# A minibinder against a bacterial hydrogenase chaperone

The starting design was a 91-residue minibinder that laid its first two helices against its target, a bacterial hydrogenase formation chaperone of the HypC/HybG/HupF family. Every structure and outcome here was computed by modelling and comparing interfaces, and none was measured.

Target sequence: MCIGIPGQIVAREADGSARVDVCGVQRDVNLALVGEASVGQWVLVHVGFAMSVIDEAEARDTLDALQNMFEVEPDVGALLYGEERG

Starting design: SALADAVRQFVREAKKYPGEGVLGLKMLLRKFVRGELSVAELSDDLIEEIAETMREFAGKPEIFESEEDRLRIRREAEENIRRIRELKAAQ

Computed backbone of the complex, before any changes:
Amino acid sequence: MCIGIPGQIVAREADGSARVDVCGVQRDVNLALVGEASVGQWVLVHVGFAMSVIDEAEARDTLDALQNMFEVEPDVGALLYGEERG
Amino acid sequence: SALADAVRQFVREAKKYPGEGVLGLKMLLRKFVRGELSVAELSDDLIEEIAETMREFAGKPEIFESEEDRLRIRREAEENIRRIRELKAAQ
Repeated sequence: MCIGIPGQIVAREADGSARVDVCGVQRDVNLALVGEASVGQWVLVHVGFAMSVIDEAEARDTLDALQNMFEVEPDVGALLYGEERG
Repeated sequence: SALADAVRQFVREAKKYPGEGVLGLKMLLRKFVRGELSVAELSDDLIEEIAETMREFAGKPEIFESEEDRLRIRREAEENIRRIRELKAAQ
């Protein structure tokens, strides 16, 4: 099942995007679909967009669940979130 | 507007990954219905593009977990698009 992957905002850009650390990989993520989101806050990411702001406990619970899923099916993260541009 | 541009880009990205995309568009429609995003920024053309994209996804049974899931998601999307149009007309 496709669920959002948690990421932590590392930096904000003037154009409304942000650099987000997703499982140790920094990605550009569009923040236009969430309200206020600050550096240090966690977001759930779908197709390159932050869909919600979550707290740190929710992020940890989600990452734990994803890590268990990756241990069983290591390719799930790549299939669900892709790293392709354009 | 910036929101409309983001929605257009979201739809473009969703089409590249239909399995993730259909779930992402379902979440997007819920945000508009719940008032988390303003419907005032959506043109009628963009609402129709979202509707067409959801219909296209519904025609791909392989991206859903089951036929029941496909029908449920299609019905929810149709209802939420109807609600979005109603909310916009009330503006």

On the binder's first helix, Phe10 sat against a hydrophobic patch of target Leu33, Val47, Phe49 and Met51, while Gln9 rested on Phe49 and Glu13 on Val47. The second helix met the same patch and extended to target Cys2 and His46, with binder Glu20 and Lys31 each hydrogen-bonding to the target's backbone.

## The second helix and nearby loop

The first mutant changed binder glutamate 20 to aspartate and lysine 31 to glutamine. Glu20 had touched target Cys2, Val47 and Tyr81 and bonded to the Val47 backbone, while Lys31 had lain against target Met51 and bonded to its backbone. In the modelled complex, this mutant bound far less favorably than the start. It could not be placed reliably. The shorter side chains may have fallen short of their backbone partners, but neither change was isolated.

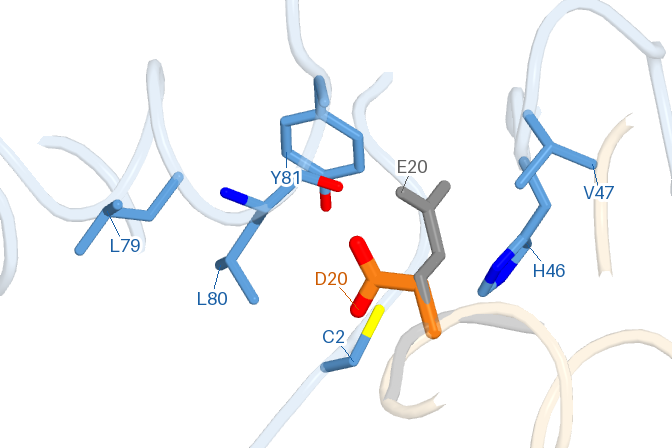
Glutamate 20 (gray) to aspartate (orange), laid onto the earlier pose, with target residues including Cys2, Val47 and Tyr81 in blue. Dashes in these pictures mark polar contacts in a single prediction; the description keeps to bonds found in a majority of the models.

Next, binder lysine 31 went to leucine and leucine 37 to valine, altering the partners of target Met51 and Leu33 respectively. By prediction, the pair probably impaired binding severely, and no dependable pose emerged. A leucine side chain cannot donate lysine's hydrogen bond, and valine has less reach than leucine, so either could have been responsible.

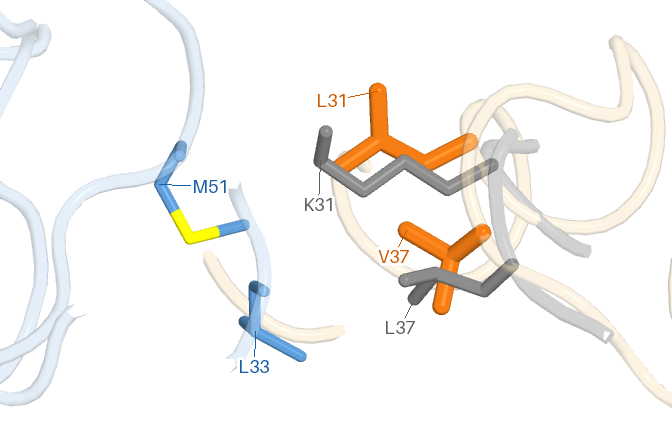
Lysine 31 to leucine and leucine 37 to valine, with target Leu33 and Met51.

Binder glutamate 20 was then changed to histidine, replacing the side chain bonded to the backbone of target Val47. The mutant showed essentially unchanged predicted binding, so the start remained the current lead. His20 rested against target His46 instead, perhaps trading one contact for another of similar worth.

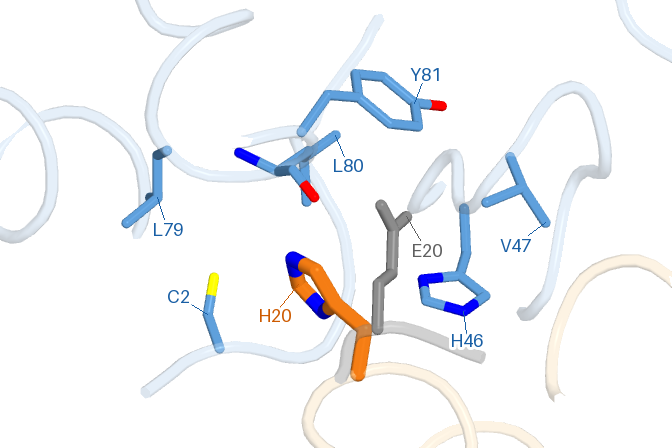
Glutamate 20 to histidine, with target Cys2, His46, Val47 and Tyr81.

Glutamate 20 to threonine replaced that same partner of target Cys2, Val47 and Tyr81 with a small, uncharged residue. Taken on its own, the change appeared to favor binding in the model, and this mutant became the current lead. Thr20 made a backbone hydrogen bond with target His46, which binder Phe10 now touched too. Binder Leu23 let go of target Cys2, and Met27 of His46. A compact side chain may have let the binder settle better around the histidine.

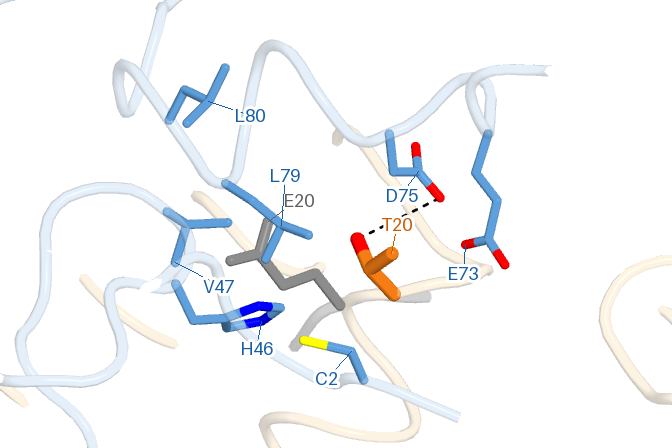
Glutamate 20 to threonine, with target residues including Cys2, His46 and Val47.

Next door, binder glycine 19, which had no lasting contact with the target, was changed to histidine. The thing to know here is that the predicted interaction stayed about the same. His19 found no steady partner either, which likely explains the indifference, and glycine was kept.

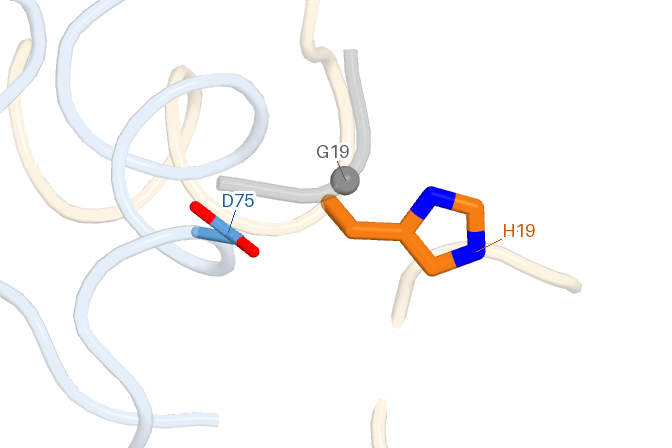
Glycine 19 to histidine, with target Asp75.

Binder leucine 28, which lay against target Leu33, was changed to tyrosine. In simulations of the complex, the mutant bound far less favorably than the current lead. Its placement was uncertain, but a bulky ring with a polar tip plausibly fitted poorly where two leucines had met.

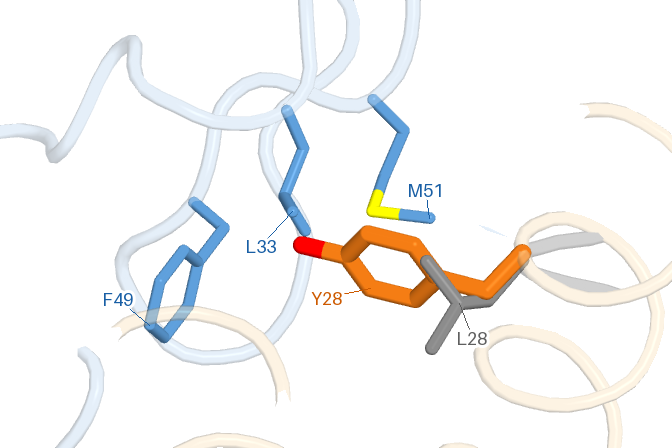
Leucine 28 to tyrosine, laid onto the earlier pose, with target Leu33, Phe49 and Met51.

## The first two helices and the loop between them

The next mutant changed binder alanine 2 to isoleucine and tyrosine 17 to arginine. In the current lead, these only grazed target Ala32 and Ala78 respectively. The pair probably improved binding, according to the prediction, and both changes were carried forward. Ile2 still just brushed Ala32, while Arg17 lightly met target Gly82 and Glu83. Such faint contacts explain little. A positive charge may have suited the acidic target stretch at Glu83 and Glu84, but neither change can be credited alone.

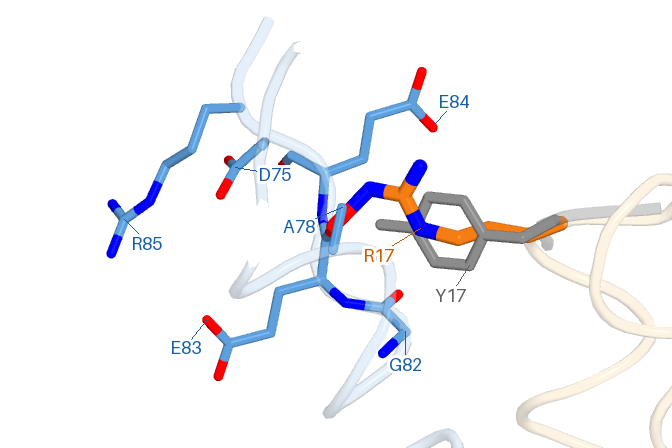
Tyrosine 17 to arginine, with target residues including Ala78, Gly82, Glu83 and Glu84.

Binder threonine 20 and glycine 24 were then both changed to serine. In the new lead, both skimmed target His46, and Gly24 also skimmed Met51. The mutant showed reduced predicted binding and was dropped. Ser24 gained a hydrogen bond to His46, but binder Lys31 lost its packing against target Met51. The new bond apparently did not repay that loss or the removal of threonine's methyl group.

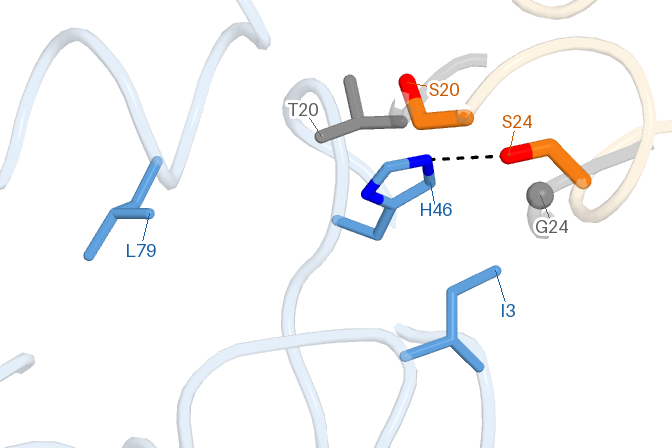
Glycine 24 to serine and threonine 20 to serine, with target Ile3, His46 and Leu79.

Another pairing changed binder alanine 6 to methionine and arginine 17 to leucine. Ala6 had been in light contact with target Asn30, Ala32, Leu33 and Phe49, and Arg17 with Gly82 and Glu83. Taken together, the changes appeared to disfavor modelled binding strongly, leaving no trustworthy pose. Methionine may have crowded a spot with room only for a small residue, though the lost charge could also have mattered.

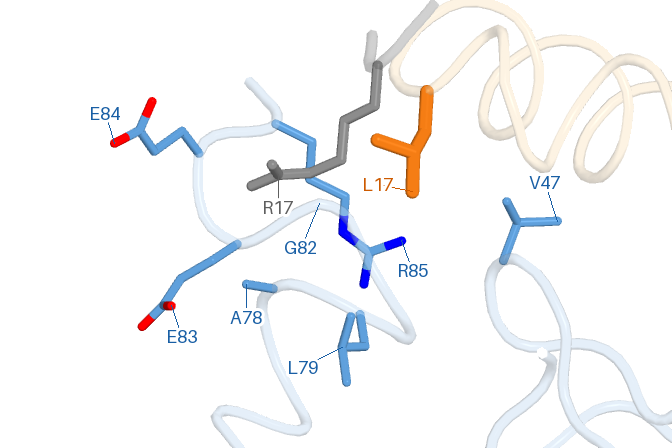
Arginine 17 to leucine, with target residues including Val47, Gly82, Glu83 and Glu84.

## The hydrophobic patch and target His46

Binder phenylalanine 10, surrounded by target Leu33, His46, Val47, Phe49 and Met51, was changed to tyrosine. The main point is that this strengthened the predicted interaction, making the mutant the current lead. The ring kept all those neighbors and added a hydrogen bond to His46, while binder Thr20 now both pressed against and bonded to that histidine. Binder Gln9 and Lys31 lost their packing against target Phe49 and Met51 respectively. The hydroxyl likely satisfied the patch's polar edge without sacrificing the ring's hydrophobic fit.

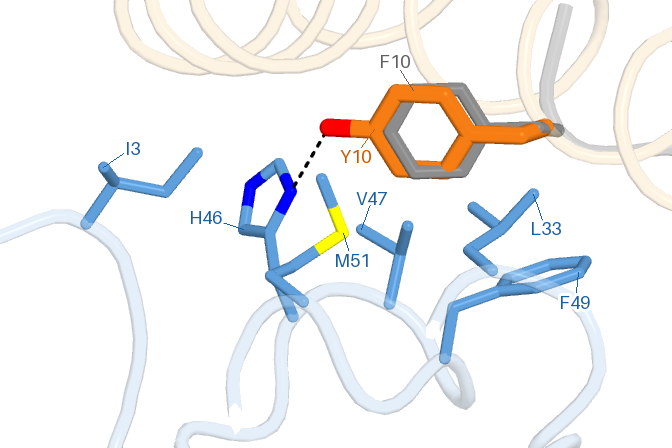
Phenylalanine 10 to tyrosine, with target Ile3, Leu33, His46, Val47, Phe49 and Met51.

Binder threonine 20, now bonded to target His46, was changed to leucine, together with leucine 37, beside target Leu33, to methionine. When modelled with the target, the mutant bound far less favorably than the current lead. Leu20 touched target His46 and Leu79 but made no hydrogen bond, while Met37 still met Leu33. The missing bond is a plausible cause, although the more flexible methionine may have contributed.

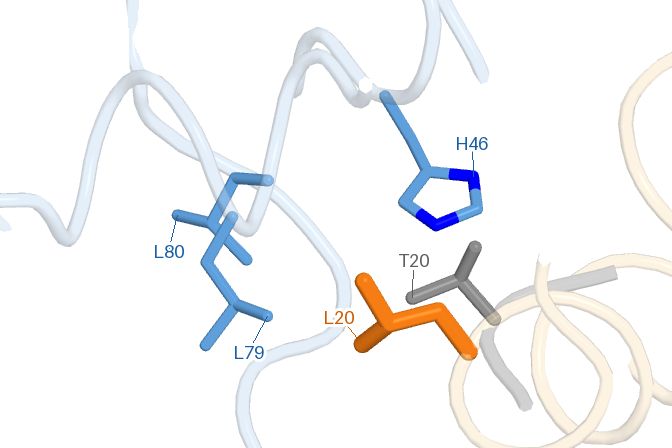
Threonine 20 to leucine, with target His46, Leu79 and Leu80.

Then binder tyrosine 10 went to tryptophan and leucine 37 to alanine. Tyr10 had covered the patch and bonded to target His46, and Leu37 had leaned on target Leu33. The calculation indicated that this probably impaired binding greatly, and it gave no reliable arrangement. The larger ring may have been unable to match tyrosine's fit, or alanine may have left Leu33 uncovered.

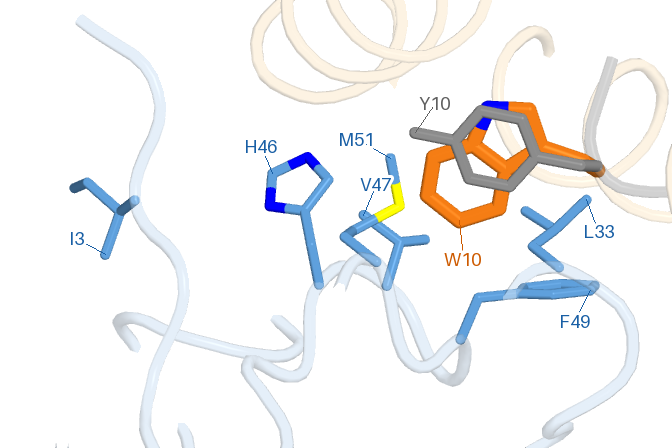
Tyrosine 10 to tryptophan, with target Ile3, Leu33, His46, Val47, Phe49 and Met51.

## Around the rim of the patch

Binder arginine 17, which in the current lead rested on target Val47, was changed back to tyrosine. The mutant showed about the same computed binding, and arginine stayed. Tyr17 touched target Val47, Gly82 and Glu84, and the tie suggests that a positive charge was not essential here, at least in this design.

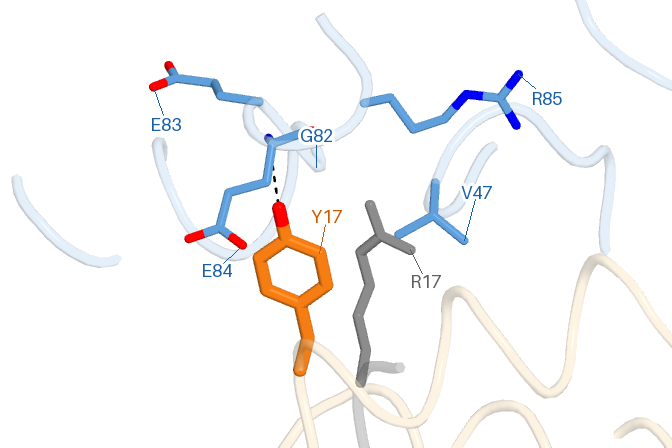
Arginine 17 to tyrosine, with target residues including Val47, Gly82 and Glu84.

Binder alanine 6 to phenylalanine came with threonine 20 to glutamine. Ala6 had brushed target Asn30, Ala32, Leu33 and Phe49, and Thr20 had bonded to His46. As a pair, the changes appeared to disfavor predicted binding sharply, and the binder's position was left unresolved. Both added bulk close to the target, so crowding at either site is a reasonable guess.

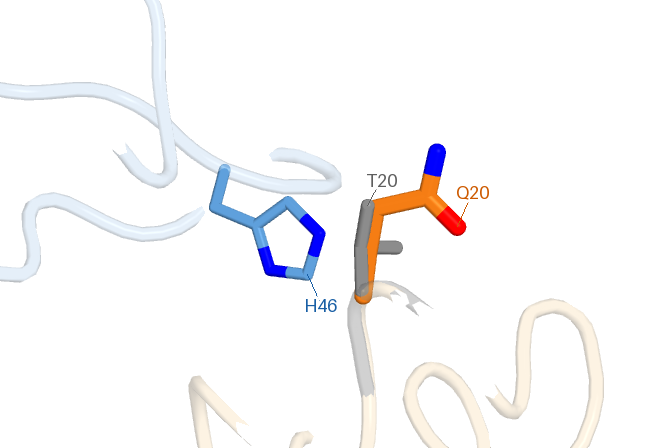
Threonine 20 to glutamine, laid onto the earlier pose, with target His46.

Binder leucine 3, just within reach of target Ala32 and Leu33, was changed to glutamine. The thing to note is that this left the modelled interaction much as it was, and leucine stayed. Gln3 grazed only Ala32, so the position was probably too peripheral for hydrophobicity to count.

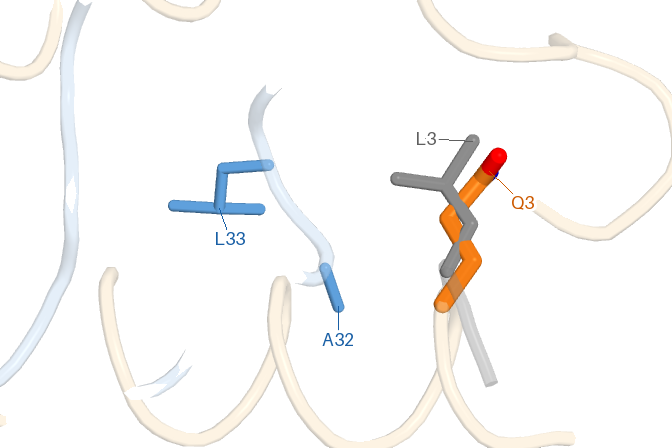
Leucine 3 to glutamine, with target Ala32 and Leu33.

Binder arginine 17, lying against target Val47, was also changed to tryptophan. In the simulated complex, the mutant bound about as favorably as the current lead and was not adopted. Trp17 made only glancing contact with Val47, consistent with a loop position that had room for several large side chains.

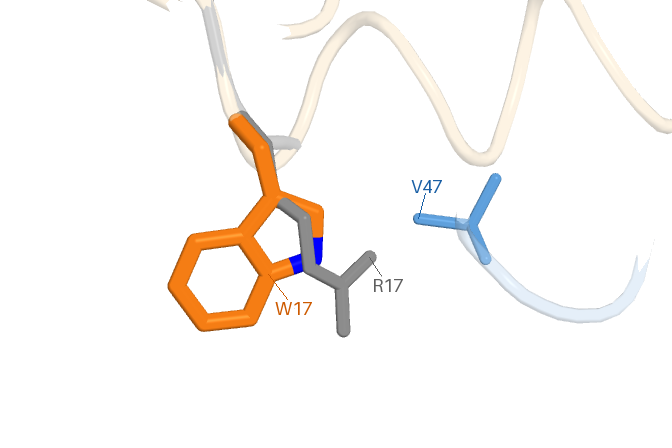
Arginine 17 to tryptophan, with the old binder laid onto the new pose beside target Val47.

## The interface as a whole

The best design carried alanine 2 to isoleucine, phenylalanine 10 to tyrosine, tyrosine 17 to arginine and glutamate 20 to threonine. It was predicted to bind far better than the start, with a confidently modelled interface.

Final design: SILADAVRQYVREAKKRPGTGVLGLKMLLRKFVRGELSVAELSDDLIEEIAETMREFAGKPEIFESEEDRLRIRREAEENIRRIRELKAAQ

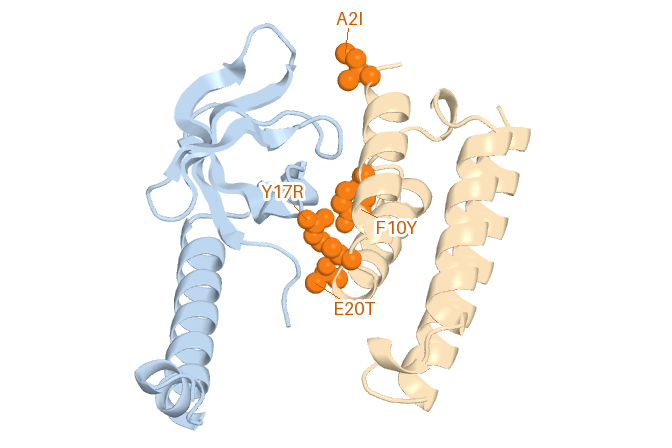
The final complex, with the target pale blue, the binder pale orange and side chains that differ from the start as orange spheres.

The predictions favored a binder that covered the target's Leu33, Val47, Phe49 and Met51 while hydrogen-bonding to neighboring His46. Single changes gave the clearest support to tyrosine at binder position 10, an aromatic ring with a polar tip, and to compact, polar threonine at 20. Around them, binder Glu13 and Arg17 met target Val47, Leu23 and Met27 met target Ile3, and Met27 also reached Met51.

The predictions also favored leucine over tyrosine at binder position 28. On the weaker evidence of paired changes, they favored keeping a small residue at 6, lysine at 31 for its bond to the target's Met51 backbone, and leucine at 37 against target Leu33. The same evidence argued against tryptophan at 10 and leucine or glutamine at 20. There was more freedom at the margins, where position 3 tolerated glutamine, 19 tolerated histidine, and 17 accepted arginine, tyrosine or tryptophan.